Q: What is the target?

A: It is a peptidase C39 domain-containing protein from a Chthoniobacterales bacterium, and the sequence may cover just one domain. The binder is a 63-residue miniprotein. All structures and binding outcomes here are computational estimates, and none has been measured.

Q: Here is the target sequence: MKDGARPTSALLAPVDALGDEVAALSPSVQRKEAREVAACAVSTSRKLALDYRVSGPALFQNFLVNVGMRERGLCYQWTEDLLAELQKLKLSSVELDWGVARAGTLREHNCVVVKAKKASFEEGLVLDPWRRGGRLFWTQVEDDHYPWRKDESRYARARLARATSARLGSERAMQTANSANGKSRALAGATSR

And here is the starting binder: PKLTRAELMRELAREFAELEEVLEDSDDDDLDEKLLKKMKKLMRMYFDHQGENGSIYDFPIIF

Predicted starting complex, target first:
């Protein structure tokens, strides 16, 4: 069977390395969840580079967006899209935060932080897909040269936007089902659709 | 002679790689002004190469 798709030890090595570091955050972190976070973060980061059409260094992507040659790829957009994928995981032993550095300045930077449940933000790992153009970068929050701080408002906006999209999708599905079904009215007699 | 589009894109990518290195190594508070000036210069180089008007809109630059 030739699936031609996936790989290779090159892809597994970063997943294994990150998974070990996530598991090491606390004895309370489940190894299954640590590996799920690692696999999702590594694969999502590479997929986003393709989706964004990355063609150079990270700031070059920002330039291309600013001059209209690309639609997406600013640092906060990587964080939004990575967080959205990670939040699809059913995590009980780890939590996700939004990290921001130099907020409100032209040098503002954004990342996802993963941490053990009940741990402080500073004890977490930075997950930064932007810095290497889709090759996920990770390090401990306190080891990075960016002055990361937890940002609850950006996190809340990302959760609200995702919840709104899910509700609208559910409402569209329910409208379609109601139209196709005609069910309550069919029990009461003929319907028109 | 005028750079080709490919040569321009490589030069721009090089300039941004160098800028990233400077920004990663410094916490200087006035770097935002220097970054803004550099971004405007690189944007002007791009638009001048395109042969568009000689002026640049005051674009908000987002990182």
């Amino acid at each position: 069977m030739k699936d031609g798709a996936r790989p290779t030890s090159a892809l597994l090595a970063p997943v294994d390395a990150l998974g070990d570091e996530v598991a090491a955050l606390s004895p309370s972190v489940q190894r299954k969840e640590a590996r799920e976070v690692a696999a999702c973060a590594v694969s999502t980061s590479r997929k986003l580079a393709l989706d964004y059409r990355v063609s150079g260094p990270a700031l070059f992507q920002n330039f291309l967006v600013n001059v209209g040659m690309r639609e997406r790829g600013l640092c906060y957009q990587w964080t939004e899209d990575l967080l959205a994928e990670l939040q699809k995981l059913k995590l009980s032993s780890v939590e996700l935060d939004w990290g921001v550095a130099r907020a409100g300045t032209l040098r503002e930077h954004n990342c996802v932080v993963v941490k053990a449940k009940k741990a402080s933000f500073e004890e977490g790992l930075v997950l930064d897909p932007w810095r290497r153009g889709g090759r996920l970068f990770w390090t401990q929050v306190e080891d990075d040269h960016y002055p990361w701080r937890k940002d609850e408002s950006r996190y809340a906006r990302a959760r609200l936007a995702r919840a709104t999209s899910a509700r609208l999708g559910s409402e569209r599905a329910m409208q379609t089902a109601n139209s196709a079904n005609g069910k309550s009215r069919a029990l009461a007699g003929a319907t028109s659709r | 002679p005028k750079l080709t589009r490919a040569e321009l894109m490589r030069e721009l990518a090089r300039e941004f790689a160098e800028l990233e290195e400077v920004l990663e190594d410094s916490d200087d508070d006035d770097l935002d002004e220097k970054l803004l000036k550099k971004m405007k210069k690189l944007m002007r180089m791009y638009f001048d190469h395109q042969g568009e008007n000689g002026s640049i809109y005051d674009f908000p630059i987002i990182f």

Where do they meet?

A: Two binder helices and the tail cover a largely nonpolar target patch that includes Pro57, Leu59, Phe60, Phe63, Val67 and Met69. They also reach a target loop carrying Arg102, Leu106 and Arg107. Each mutant is compared with the parent, meaning the best design so far.

Q: Binder Ala17, in the first helix, rests on target Pro57, and the binder's last residue, Phe63, lies against target Leu59 and Leu106. Is A17L with F63V expected to be affinity-enhancing or affinity-reducing?

A: Expected to be enhancing, so this mutant becomes the parent. Leu17 stays on target Pro57, while Val63 meets target Leu106 and Glu108. Binder Asp32 gains a hydrogen bond to the backbone of target Arg107, though binder Asp27 loses its salt bridge to target Arg102. A compact tail may fit better, but neither substitution can be credited alone.

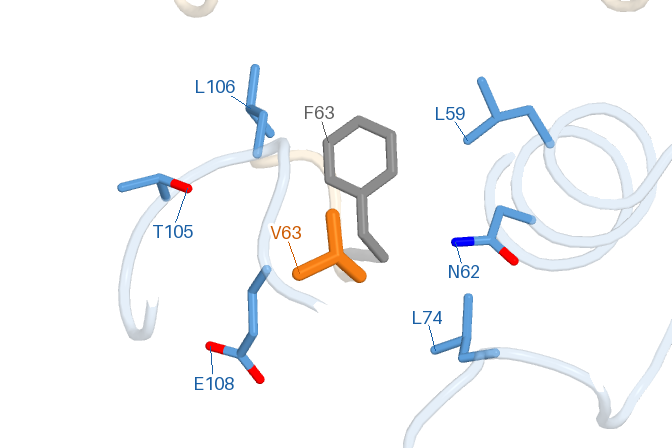
F63V near target Leu59, Leu106 and Glu108, with the old side chain gray, the new one orange and target residues blue. Here and below, any dashes link polar atoms that lie close in one sampled model; the discussion ignores those that don't recur across predictions.

Q: Binder Tyr46, in the second helix, spans target Phe63, Val67 and Met69. What is the net effect of Y46A?

A: A large predicted loss in binding. Alanine only grazes target Phe63. Binder Met9 picks up target Phe60 and Leu64, but that apparently cannot replace the ring's broad nonpolar cover.

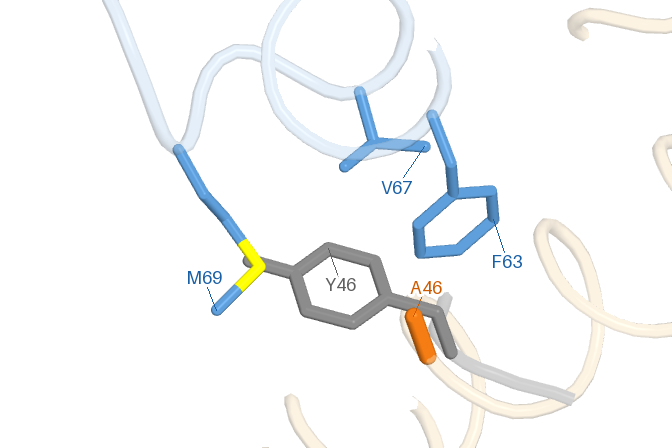
Y46A beside target Phe63, Val67 and Met69.

Q: Binder Leu23 brushes target Leu59, and binder Met43 sits on target Phe63 and Val67. Tell me whether the L23F, M43A mutant gains or loses affinity.

A: It is predicted to lose a great deal. Phe23 reaches target Arg107, but Ala43 hardly reaches the methionine's partners. A gap over the nonpolar patch is a plausible cause, though Phe23 may share the blame.

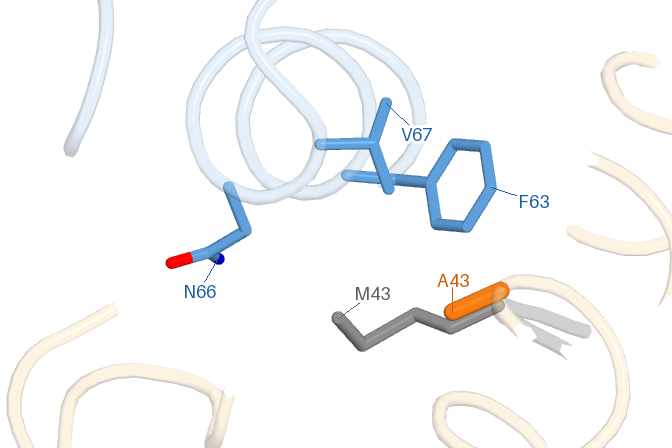
M43A beside target Phe63, Asn66 and Val67.

Q: Binder Phe59, in the tail, has no lasting contact with the target. Does F59M help or hurt?

A: It helps in the predictions and is carried forward. Met59 makes only glancing contact with target Asn66, too little to explain the gain. A flexible side chain might let the tail settle more easily.

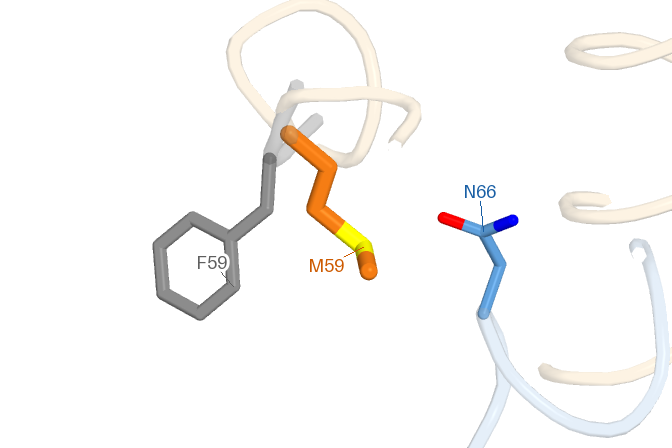
F59M near target Asn66.

Q: Binder Glu20 lies against target Pro57 and Leu59 and hydrogen-bonds to the backbone of target Ala58 and Leu59. Binder Phe47 leans on target Val67. Is the E20M, F47V mutant predicted to bind more strongly?

A: No, it appears to bind far more weakly. Met20 touches target Pro57, Ala58, Leu59 and Trp130 but loses the hydrogen bonds. Val47 has no stable contact, and binder Met39 leaves target Phe63. The missing bonds and the reduced packing could both contribute.

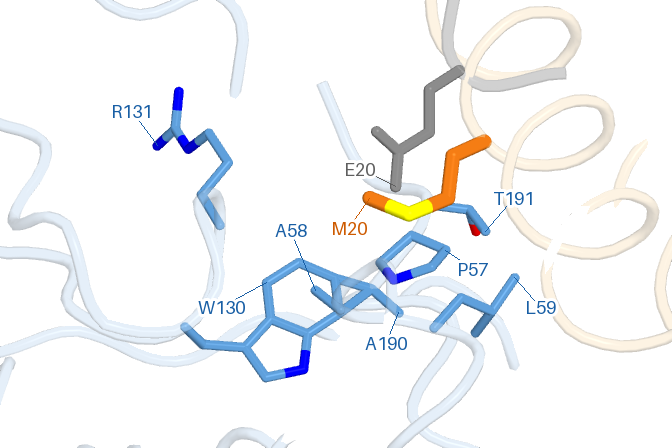
E20M among target Pro57, Ala58, Leu59 and Trp130.

Q: Binder Phe16 nestles against target Leu59, Phe60 and Phe63, and binder Leu31 against target Arg107. Is F16L with L31M expected to enhance or reduce affinity?

A: Expected to enhance it, and both substitutions join the parent. Each new residue keeps the same partners. Binder Met9 gains target Phe60, while binder Val63 loses target Glu108. Position 16 evidently need not be aromatic, but the contacts do not reveal which substitution brings the benefit.

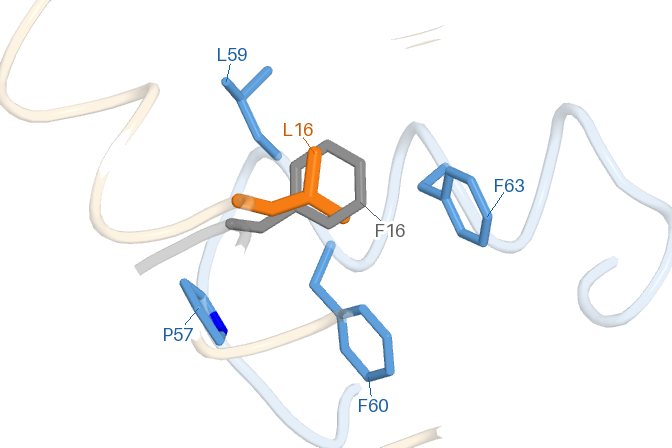
F16L against target Leu59, Phe60 and Phe63.

Q: Binder Asp28, between the helices, skims target Arg107, and binder Tyr46 covers target Phe63, Val67 and Met69. What is the net effect of D28Y with Y46L?

A: A large predicted loss, with no reliable binding arrangement to inspect. Together with the alanine result, this suggests that position 46 needs the ring's reach, although Tyr28 could be harmful too.

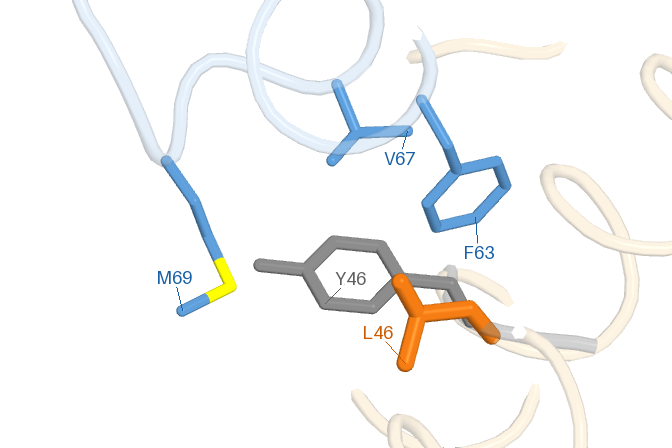
Y46L laid onto the parent's pose, beside target Phe63, Val67 and Met69.

Q: Binder Glu20 bonds to the backbone of target Ala58 and Leu59, and binder Glu24 just reaches target His145. Does the E20S, E24I mutant gain or lose affinity?

A: It loses heavily in the predictions, and its placement is uncertain. Serine is probably too short to reproduce Glu20's bonds. A carboxylate suits exposed backbone NH groups, which would fit both replacements at position 20, though neither is tested alone.

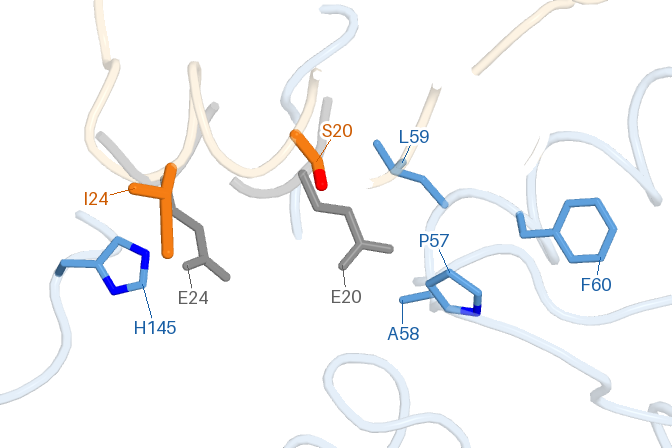
E20S and E24I laid onto the parent's pose, near target Ala58, Leu59 and His145.

Q: Binder Arg5 grazes target Met69, and binder Leu17 rests on target Pro57. Does R5K with L17Y help or hurt?

A: Neither, as modelled, so the parent stays. Lys5 remains marginal, and Tyr17 still contacts target Pro57. That proline seems to accept either an aliphatic or an aromatic neighbor.

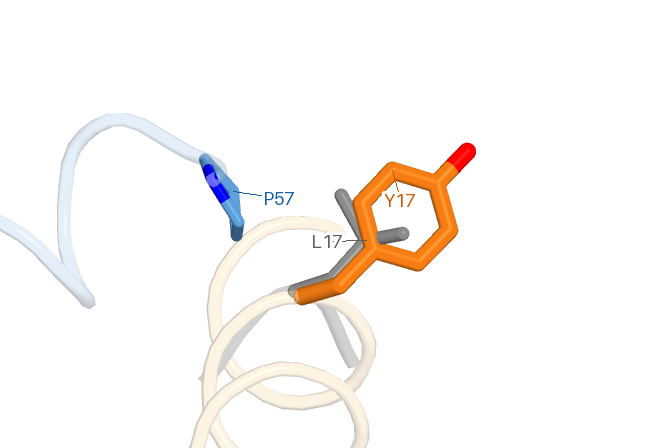
L17Y next to target Pro57.

Q: Binder Val63 sits against target Leu106. Is the V63T mutant predicted to bind more strongly?

A: No, it appears to bind much more weakly. Thr63 shifts to target Arg107 and Glu108 and forms a backbone hydrogen bond with target Cys75. Binder Ile62 loses target Leu74, and its backbone bond to target Asn66 passes to binder Ile61. Threonine is about valine's size, so its hydroxyl probably favors a different, poorer seating of the tail.

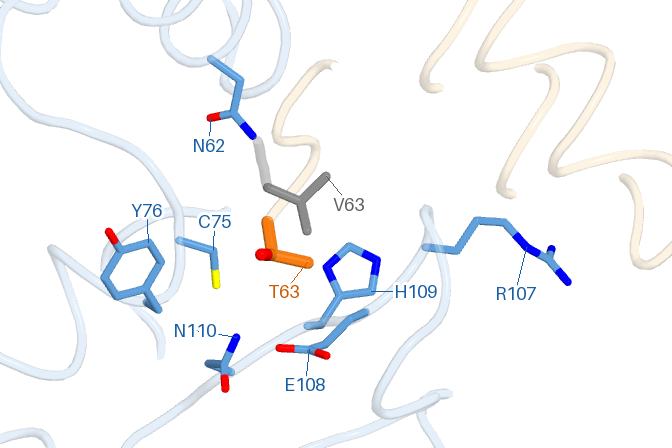
V63T near target Cys75, Arg107 and Glu108.

Q: Binder Asp25, at the end of the first helix, makes no consistent target contact. Is D25Y expected to be enhancing or reducing?

A: Expected to be neither, and it is not kept. Tyrosine finds no partner either, presumably because this position lies outside the interface.

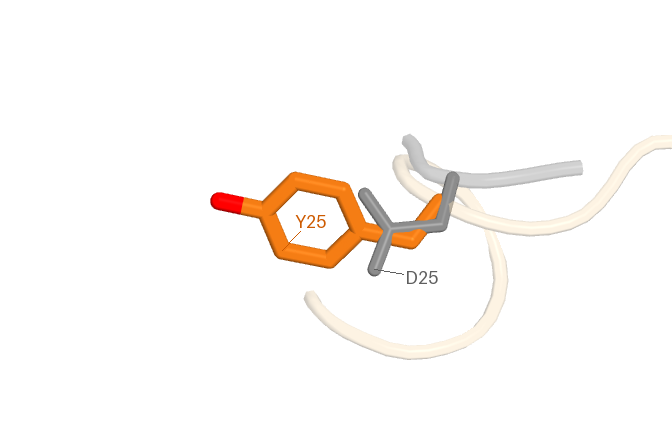
D25Y, with no target residue close enough to be drawn.

Q: Binder Met43 lies over target Phe63 and Val67. What is the net effect of M43A by itself?

A: A net loss in predicted binding. Ala43 scarcely touches either residue, and binder Ile62 loses its bond to target Asn66. Methionine's length likely fills space over the patch. The earlier pairing with L23F fares worse, but it has a different parent, so the comparison is loose.

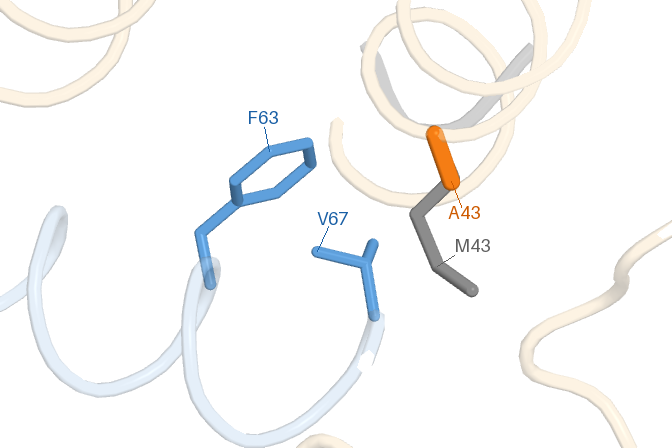
M43A beside target Phe63 and Val67.

Q: Binder Asp28 brushes target Arg107, while binder Asp32 forms both a salt bridge and a backbone hydrogen bond with that arginine. Tell me whether the D28N, D32F mutant gains or loses affinity.

A: It is predicted to lose much of it, and no dependable pose emerges. Two negative charges vanish near the arginine, and phenylalanine can make neither of Asp32's bonds. That makes D32F the likelier cause, though it is not isolated.

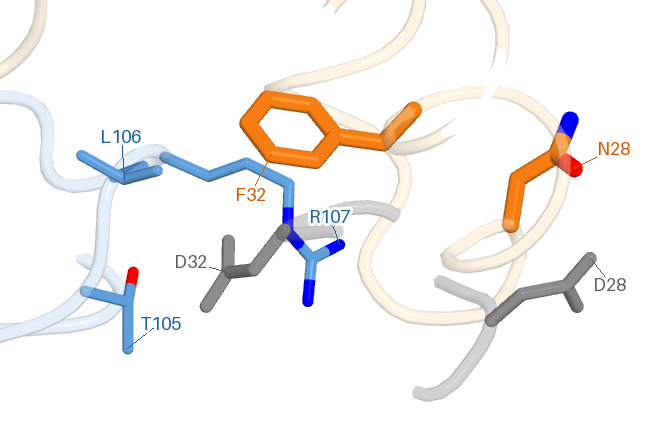
D32F and D28N laid onto the parent's pose, near target Leu106 and Arg107.

Q: Binder Ile61 and Val63 both press on target Leu106. Does I61L with V63S help or hurt?

A: It hurts greatly in the predictions. Leu61 only skims target Asn66, Ser63 holds no steady contact, and binder Ile62 loses its bond to that asparagine. As with threonine, a polar residue at 63 seems to unseat the tail, though Leu61 may contribute.

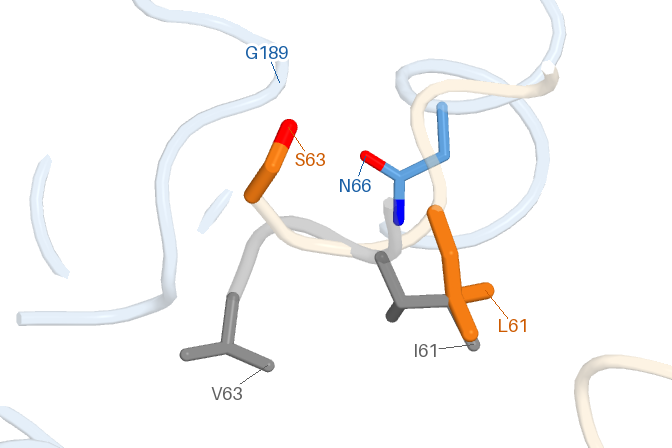
V63S and I61L near target Asn66, with the old binder laid onto the new pose.

Q: Binder Leu42, in the second helix, contacts target Phe63. Is the L42I mutant predicted to bind more strongly?

A: No, it appears far weaker, and it cannot be placed with confidence. Isoleucine is just as large and nonpolar, so shape is the likely issue. Branching next to the backbone may disturb the helix or its close packing.

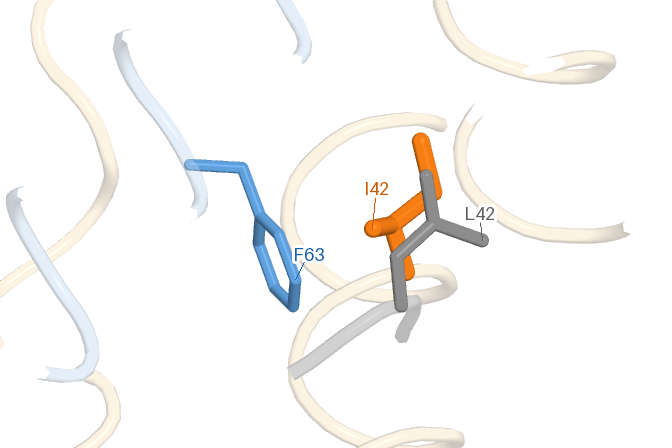
L42I beside target Phe63.

Q: Binder Leu23 now lies against target Arg107, the residue that binder Asp32 holds by charge and hydrogen bond. Is L23Y with D32E expected to enhance or reduce affinity?

A: Expected to reduce it. Tyr23 touches target Leu59 and Arg107, with a backbone hydrogen bond to the latter, and binder Glu24 bonds to target His145. Glu32 moves to target Thr105 and Leu106, bonding to the leucine's backbone but losing the salt bridge. Aspartate's length may matter as well as its charge, though Tyr23 could also be responsible.

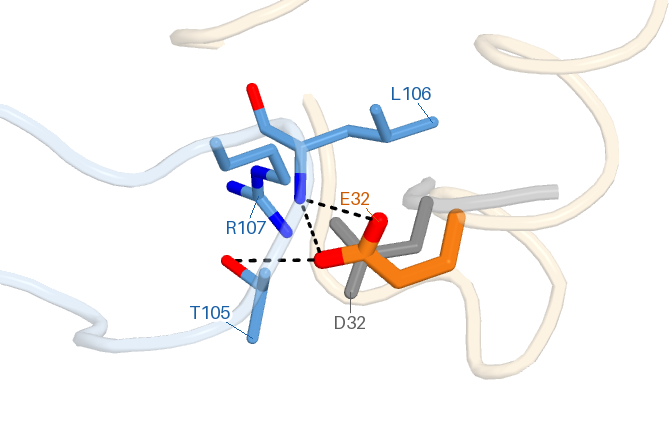
D32E beside target Thr105, Leu106 and Arg107.

Q: Binder Ala13 sits on target Phe60. What is the net effect of A13S?

A: No net effect is predicted, and the parent is retained. Serine keeps that contact, although binder Leu23 loses target Arg107. There seems to be room for a small hydroxyl.

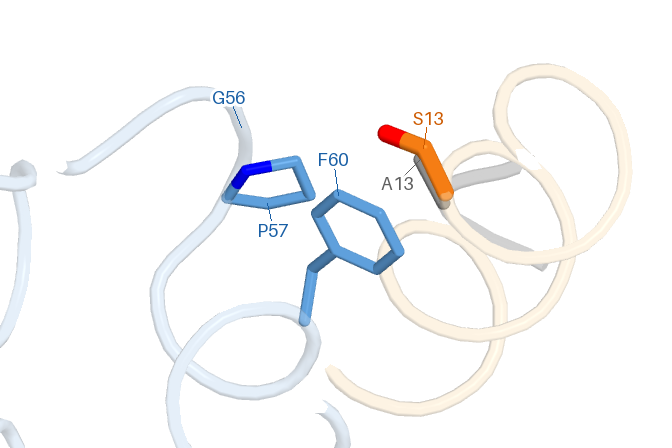
A13S near target Pro57 and Phe60.

Q: Binder Ser26, between the helices, grazes target Arg107, and binder Leu42 meets target Phe63. Does the S26T, L42F mutant gain or lose affinity?

A: It suffers a large predicted loss and has no trustworthy pose. Phenylalanine may crowd a space suited to leucine, in keeping with the shape sensitivity seen with isoleucine, but Thr26 cannot be ruled out.

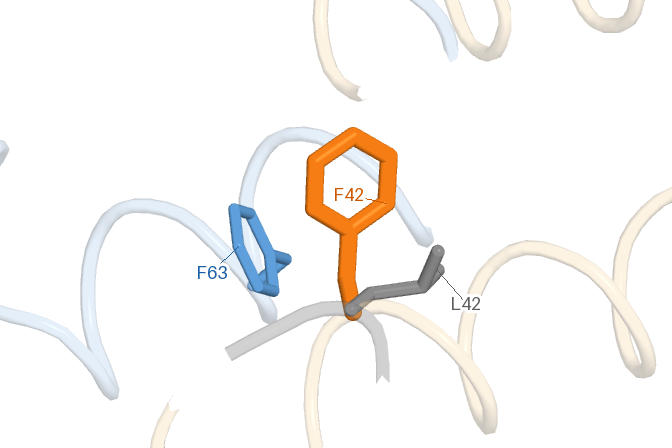
L42F beside target Phe63.

Q: Which design is best overall?

A: The one carrying F16L, A17L, L31M, F59M and F63V. It is predicted to bind far better than the start, with a confidently modelled interface.

Its sequence is: PKLTRAELMRELARELLELEEVLEDSDDDDMDEKLLKKMKKLMRMYFDHQGENGSIYDMPIIV

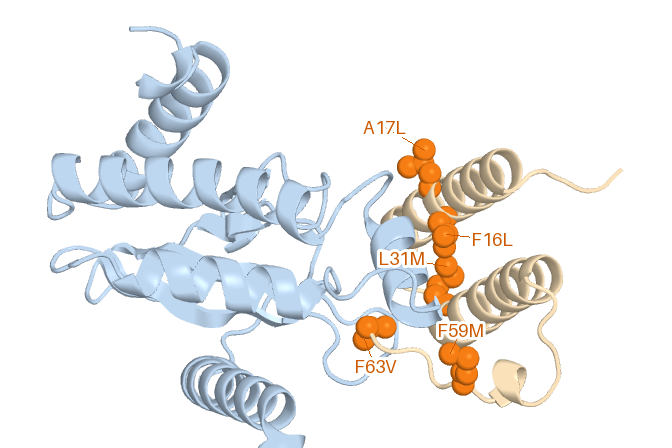
The final complex, with the target pale blue, the binder pale orange and side chains that differ from the start as orange spheres.

Q: What does this target want from a binder?

A: The predictions favor well-fitted nonpolar cover over target Leu59, Phe60, Phe63 and Val67. On the binder, that means leucine at 42, a long side chain such as methionine at 43 and tyrosine at 46, with leucine serving well at 16. They also favor a nonpolar tail, with Ile61 and Val63 against target Leu106.

Two binder acids appear to act as anchors, although the evidence comes from paired substitutions: Glu20 on the backbone of target Ala58 and Leu59, and Asp32 on target Arg107. Binder positions 5, 13, 17 and 25 tolerate the changes tried. The predictions argue against shrinking 43 or 46, reshaping 42, putting a hydroxyl at 63, or trading either anchor for new contacts.